The target is a four helix bundle protein from Chloroflexota.

Target sequence: MLDDAKPIRGYKDLRVYQRSMDLLTPIHQLVLTFPEYEKFALADQMRRAARSVPTNTVEGYSRRSSAKDFKHFLGISMGSANEMVVHLEITHRLGYATYETCATFVEEYDAVGRQLHMLMARWRSDGRPPTSNIEHRASPQ

Starting nanobody, numbered sequentially along the chain: DVQLQESGGGLVQAGGSLRLSCAASGSISIINLVGWWRQAPGKEREFVARILIRGMSRLADSVKGRFTISIDSAENTLALQMNRLKPEDTAVYYCFADQRTPYWGQGTQVTVSS

In silico complex, binder last:
Amino acid sequence: MLDDAKPIRGYKDLRVYQRSMDLLTPIHQLVLTFPEYEKFALADQMRRAARSVPTNTVEGYSRRSSAKDFKHFLGISMGSANEMVVHLEITHRLGYATYETCATFVEEYDAVGRQLHMLMARWRSDGRPPTSNIEHRASPQ
Amino acid sequence: DVQLQESGGGLVQAGGSLRLSCAASGSISIINLVGWWRQAPGKEREFVARILIRGMSRLADSVKGRFTISIDSAENTLALQMNRLKPEDTAVYYCFADQRTPYWGQGTQVTVSS
Repeated sequence: MLDDAKPIRGYKDLRVYQRSMDLLTPIHQLVLTFPEYEKFALADQMRRAARSVPTNTVEGYSRRSSAKDFKHFLGISMGSANEMVVHLEITHRLGYATYETCATFVEEYDAVGRQLHMLMARWRSDGRPPTSNIEHRASPQ
Repeated sequence: DVQLQESGGGLVQAGGSLRLSCAASGSISIINLVGWWRQAPGKEREFVARILIRGMSRLADSVKGRFTISIDSAENTLALQMNRLKPEDTAVYYCFADQRTPYWGQGTQVTVSS
């Protein structure tokens, strides 16, 4: 993670928040194309999981003075990102979208997962944000 | 179904720029992924750029920093701005749109002379 030029002044500065919020509209558009019987089934599950990523990230951020609490909620967000990956594999297997479309979304949620992992790994035990550094090449995109 | 038509190709000297456009007709309001692929003579078709509902784009490493992809939803057009063109960018460029099945345009030739 190597964007050490921008300070984190609130949850809106977190890259994972920005990415997971940007994915909400595309996911909404995707699931609108599903068969009607999925409206309150797979489609609803996907909308809920997609929303859960940024909402749990913000919940954890609100509790960031405790690294344990922050990381707990980031773990919930990670679980929801992983659920989306599985839902997208199901979407492809059921023929609701092509492999290329589903793989594209999987790439985005894998990036969300990597961003969550980096944030969890680097958040200081005293509740302060990570100092600017580079460690890491997880998000060149 | 969706019909795609590319335009804007042509001959350009290395270092120059071109802007490709792809006009879509038909039921494109539910398309989730649009992009560009290219095929040089004797090579397989390769990825250039894609965009997932405006603002979420990805470009191939070989064109990052030189190409930009965008959508004008008011006109149902996809654009590829190509700057600092190199001879290795010479190819037929295909517009691509995806939903339950892929739709391809017929392609537009881009030739970059040294």

All structures and binding effects described here are computer predictions rather than measurements.

## Mutant 1: L33T+P102T

The starting nanobody is the first baseline, the design a mutant must beat. Its Leu33, in CDR1, packs against the target's Glu100 and Thr104, while Pro102, in CDR3, only grazes target Thr98. Changing both to threonine is predicted to diminish binding, and no reliable pose emerges. The shorter, more polar threonine may cover leucine's patch poorly, though either mutation could be responsible.

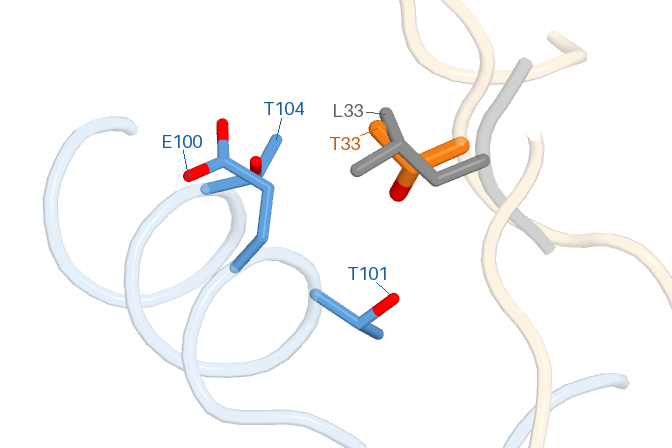
L33T beside target Glu100, Thr101 and Thr104, with the old side chain in gray, the new one in orange and the target in blue. Each close-up shows one of several predicted models, with close polar atoms joined by dashes; only those that persist from model to model count as bonds in the text.

## Mutant 2: L52I+D98E

Binder Leu52, in CDR2, rests on the target's Pro26, Thr104 and Phe105. Asp98, in CDR3, hydrogen-bonds to target Thr98 and Thr101. Computed binding goes down, and the placement becomes uncertain. Both swaps keep the chemistry but alter the shape: isoleucine branches nearer the backbone, and glutamate may overshoot the threonines.

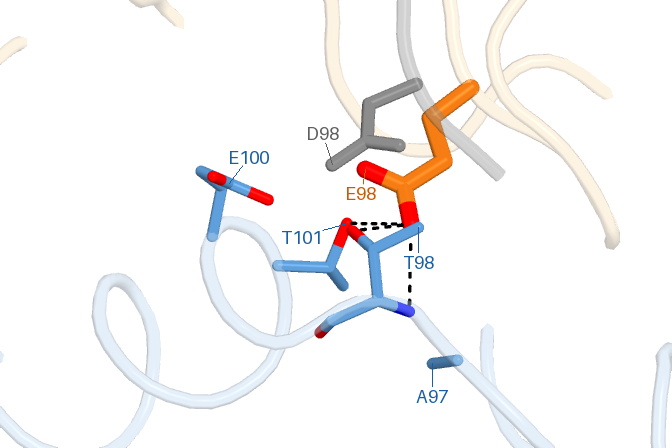
D98E with target Ala97, Thr98, Glu100 and Thr101.

## Mutant 3: D98N+Q99S

This pair removes the charge from binder Asp98, the partner of those two threonines, and shortens Gln99, which brushes target Ala97 and Thr98. The calculation disfavors it and settles on no clear pose. Asparagine trades an acceptor oxygen for a donor group, which might disturb the hydrogen bonds, but its effect cannot be separated from that of Q99S.

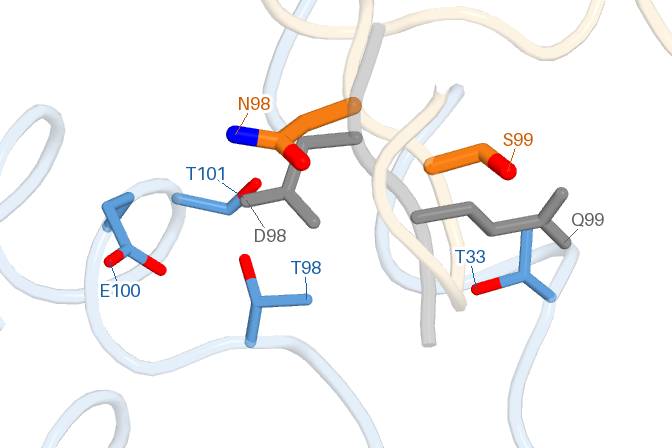
D98N and Q99S near target Thr33, Thr98, Glu100 and Thr101.

## Mutant 4: R50P+R100G

Binder Arg50, in CDR2, lies against target Thr104 and forms salt bridges with Glu107 and Glu108. Arg100, in CDR3, hydrogen-bonds to the backbone of target Thr33. By the model, this mutant is less likely to bind, and its position is unresolved. Neither replacement can supply those side-chain bonds, and both may change the local backbone.

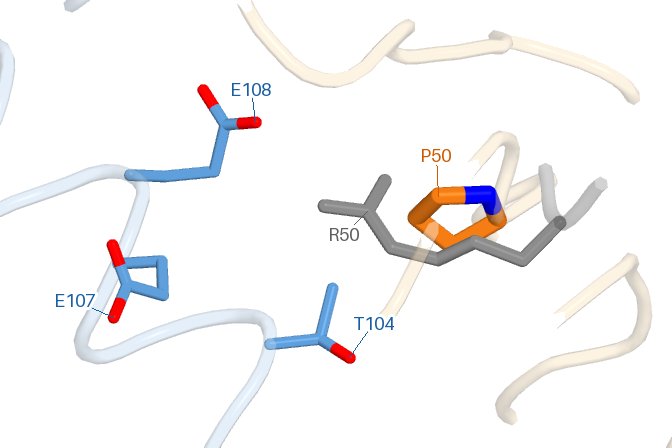
R50P opposite target Thr104, Glu107 and Glu108.

## Mutant 5: R50T+D98T

Threonine replaces both binder Arg50, which pairs with the target's glutamates, and Asp98, which bonds to its threonines. Computed binding drops sharply, leaving no trustworthy pose. Losing the positive charge opposite an acidic patch is a plausible cause, and a branched side chain may also fit position 98 badly.

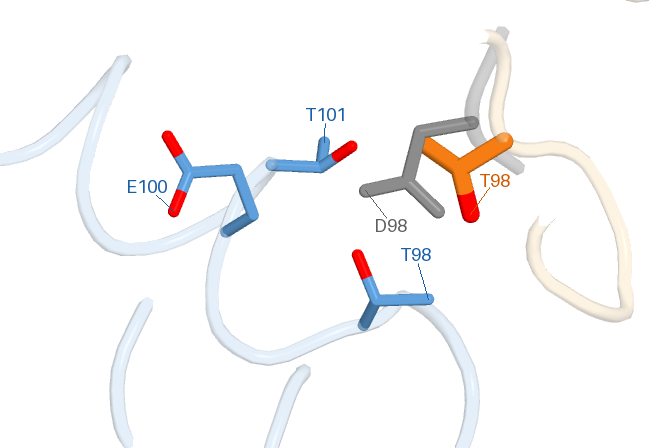
D98T overlaid on the baseline pose, with target Thr98, Glu100 and Thr101.

## Mutant 6: D98I+P102A

Binder Asp98 and Pro102 both sit by target Thr98, the first hydrogen-bonded to it and the second hardly in contact. The pair is strongly disfavored by the calculation, with no dependable binding mode. Isoleucine's side chain cannot hydrogen-bond, so it probably leaves the target's hydroxyls without a partner, although alanine may contribute too.

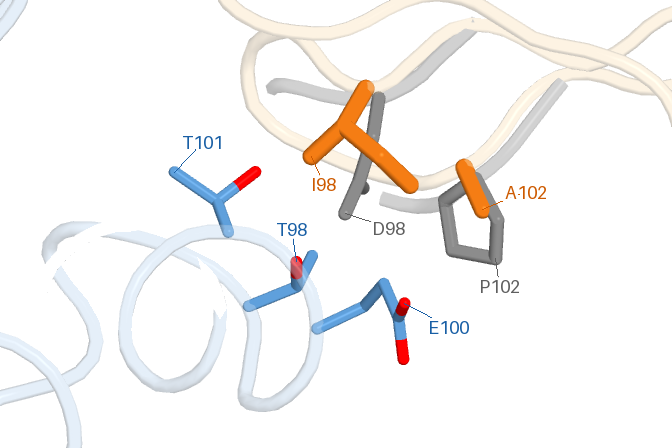
D98I and P102A overlaid on the baseline pose, with target Thr98, Glu100 and Thr101.

## Mutant 7: N32H+T101S

Binder Asn32, in CDR1, packs on target Leu30 and hydrogen-bonds to its backbone. The binder's Thr101, in CDR3, skims target Thr98. This mutant is predicted to boost binding and becomes the baseline.

His32 gives up the backbone bond but packs against target Leu30, Thr33 and Thr101, while Ser101 stays peripheral. The ring's broader contact across two helices is the likelier explanation, though neither mutation is tried alone.

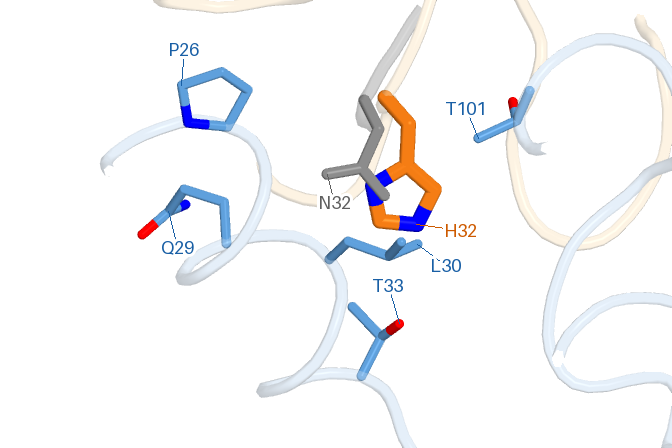
N32H among target Pro26, Gln29, Leu30, Thr33 and Thr101.

## Mutant 8: P102S

Binder Pro102, with its light touch on target Thr98, now changes by itself. Computed binding goes up, and the mutation is carried forward.

Ser102 makes hardly any contact either. Elsewhere, binder His32 gains a hydrogen bond to target Thr33 and packs on Ala97, and binder Arg54 meets target Gln29, while Asp98 loses its bond to target Thr101. Removing the rigid proline may let the loops settle differently. If so, the earlier threonine and alanine either lack this benefit or are outweighed by their partner mutations.

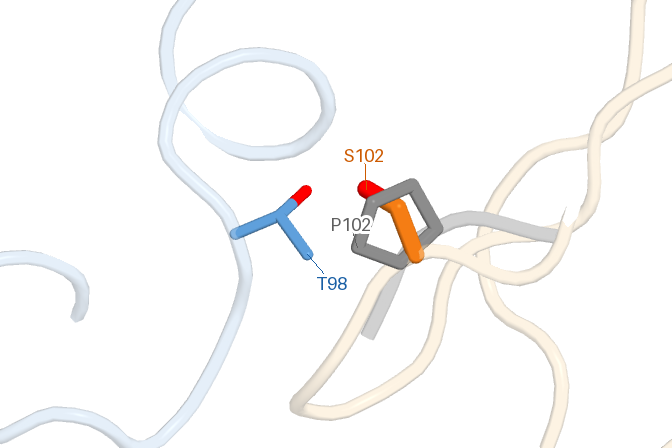
P102S next to target Thr98.

## Mutant 9: L33D+R58L

Binder Leu33 packs on target Glu100 and Thr104, and Arg58, in CDR2, forms a salt bridge with Glu107. The model rates this mutant much less likely to bind and cannot place it reliably. Aspartate would bring a negative charge next to Glu100, and leucine cannot form the salt bridge, so both probably suit this acidic helix poorly.

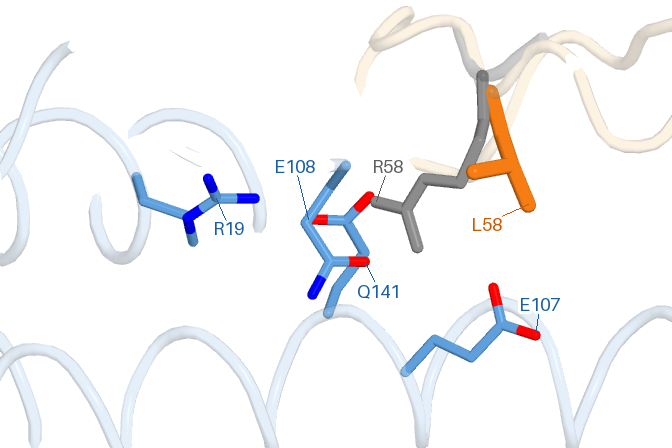
R58L overlaid on the baseline pose, with target Arg19, Glu107, Glu108 and Gln141.

## Mutant 10: M56L

Binder Met56, in CDR2, lies across target Asp22, Leu23 and Glu108. Leucine here is predicted to diminish binding. It keeps Asp22 and Glu108 but loses Leu23, and binder Arg100 slips off target Tyr96. Methionine's longer, flexible chain seems to reach a hydrophobic spot that branched leucine misses.

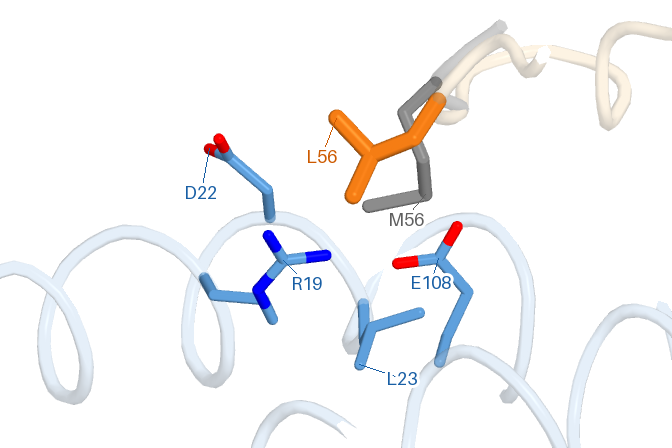
M56L with target Arg19, Asp22, Leu23 and Glu108.

## Mutant 11: L52P+S101F

In the baseline, binder Leu52 packs on target Thr104 and Phe105, and Ser101 only brushes target Thr98. Computed binding falls steeply, and the pose is undetermined. Proline could strain CDR2 and remove leucine's hydrophobic contact, while phenylalanine may be too bulky for a site that accommodates serine or threonine.

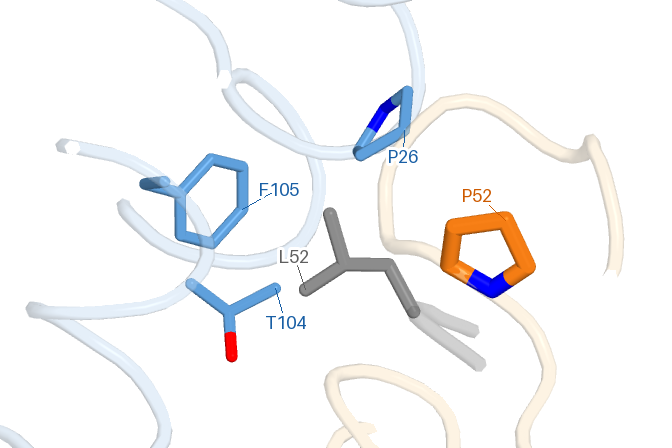
L52P facing target Pro26, Thr104 and Phe105.

## Mutant 12: R54W+S102N

Binder Arg54, in CDR2, rests against target Thr25 and Gln29, and Ser102 lies just within reach of target Thr98. The calculation heavily disfavors this pair and yields no convincing pose. A rigid tryptophan may fit these polar residues less well than flexible arginine does, or asparagine may undo the benefit of Ser102.

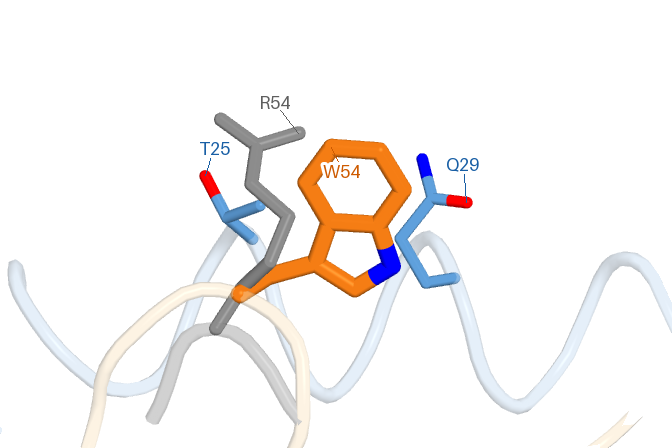
R54W beside target Thr25 and Gln29.

## Mutant 13: G55T

Binder Gly55, in CDR2, makes only marginal contact with target Pro26. Threonine here is predicted to diminish binding greatly.

Thr55 adds little contact of its own. Binder Ile53 now packs on target Pro26 and Phe105, but Arg50 loses its salt bridge with Glu107, Arg54 leaves Thr25, and Met56 leaves Asp22. With its present neighbors, the loop apparently cannot take a side chain here without shifting.

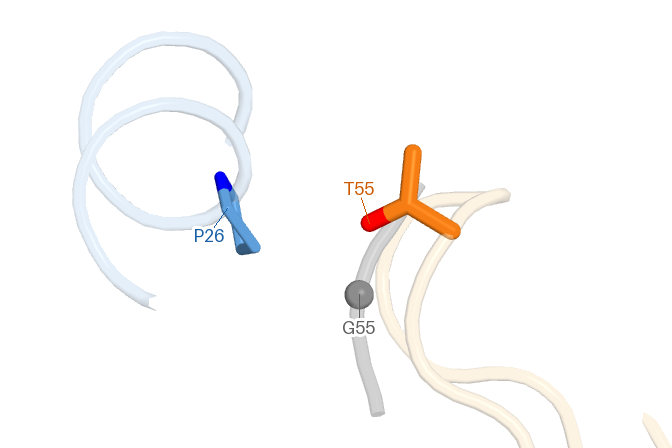
G55T near target Pro26.

## Mutant 14: I31M+D98S

Binder Ile31, in CDR1, has no lasting contact with the target. Asp98 packs on target Thr98 and hydrogen-bonds to it. By the model, this mutant is more likely to bind, so it becomes the baseline.

Met31 also makes no steady contact, while Ser98 bonds to both target Thr98 and Thr101. Binder Ile53 gains packing on target Pro26 and Gln29, as does Phe96 on Glu100. Meanwhile, Arg50 and Arg58 lose their salt bridges with Glu107, and Arg54 leaves Thr25. A small, unbranched hydroxyl side chain may fit position 98 better than the larger residues tried there, although Met31 could be helping indirectly.

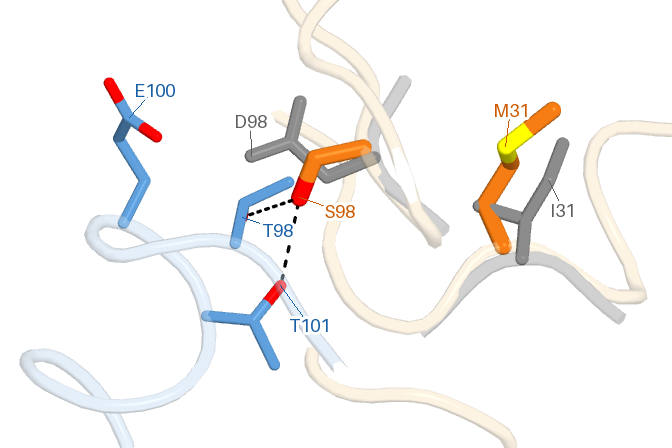
D98S and I31M, with target Thr98, Glu100 and Thr101.

## Mutant 15: I53G+G55T

Binder Ile53, in CDR2, now packs on target Pro26 and Gln29, while Gly55 grazes Pro26. The calculation favors this pair, and both mutations are kept.

Gly53 retains only faint contacts, but Thr55 packs on target Thr25, and Met56 extends to Pro26. G55T alone was strongly disfavored, so glycine at 53 may provide the room or flexibility that threonine needs. The baseline has also gained I31M+D98S since then, which makes this explanation tentative.

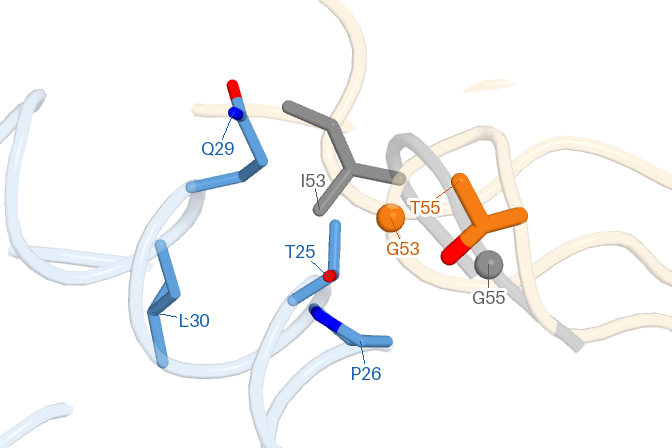
I53G and G55T with target Thr25, Pro26, Gln29 and Leu30.

## What the target wants

The best design carries I31M+N32H+I53G+G55T+D98S+T101S+P102S. It is predicted to bind far better than the starting nanobody, with a confidently modelled interface.

Final sequence: DVQLQESGGGLVQAGGSLRLSCAASGSISIMHLVGWWRQAPGKEREFVARILGRTMSRLADSVKGRFTISIDSAENTLALQMNRLKPEDTAVYYCFASQRSSYWGQGTQVTVSS

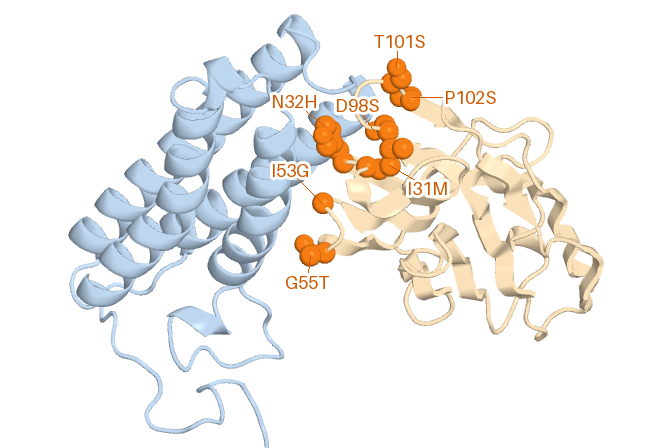
The final complex, with the target in pale blue, the binder in pale orange and the side chains that differ from the start as orange spheres.

The predictions favor hydrophobic side chains along the target's helices: binder Leu33 on Glu100 and Thr104, Phe96 on Glu100, Leu52 on Thr104 and Phe105, and a long, flexible Met56 across Asp22, Leu23, Pro26 and Glu108. At binder position 32, they favor a histidine ring that spans target Leu30, Thr33, Ala97 and Thr101 and hydrogen-bonds to Thr33.

Around that core, the favored design is polar. Binder Arg50 and Arg58 form salt bridges with target Glu108, although Arg58 also lies near the like-charged Arg19. Binder Arg54 hydrogen-bonds to target Gln29, and Arg100 to the backbone of Thr33. CDR3 does best with small hydroxyl side chains: Ser98 bonds to target Thr98 and Thr101, and Ser102 now bonds to Glu100. Between them, binder Gln99 makes a backbone-to-backbone bond with target Thr98.

The calculations argue against leucine at binder position 56, and against threonine at 55 while Ile53 remains. With less certainty, since these mutations came in pairs, they also disfavor removing the interface arginines, putting proline in CDR2, placing an acid at 33, and using large or branched side chains at 98.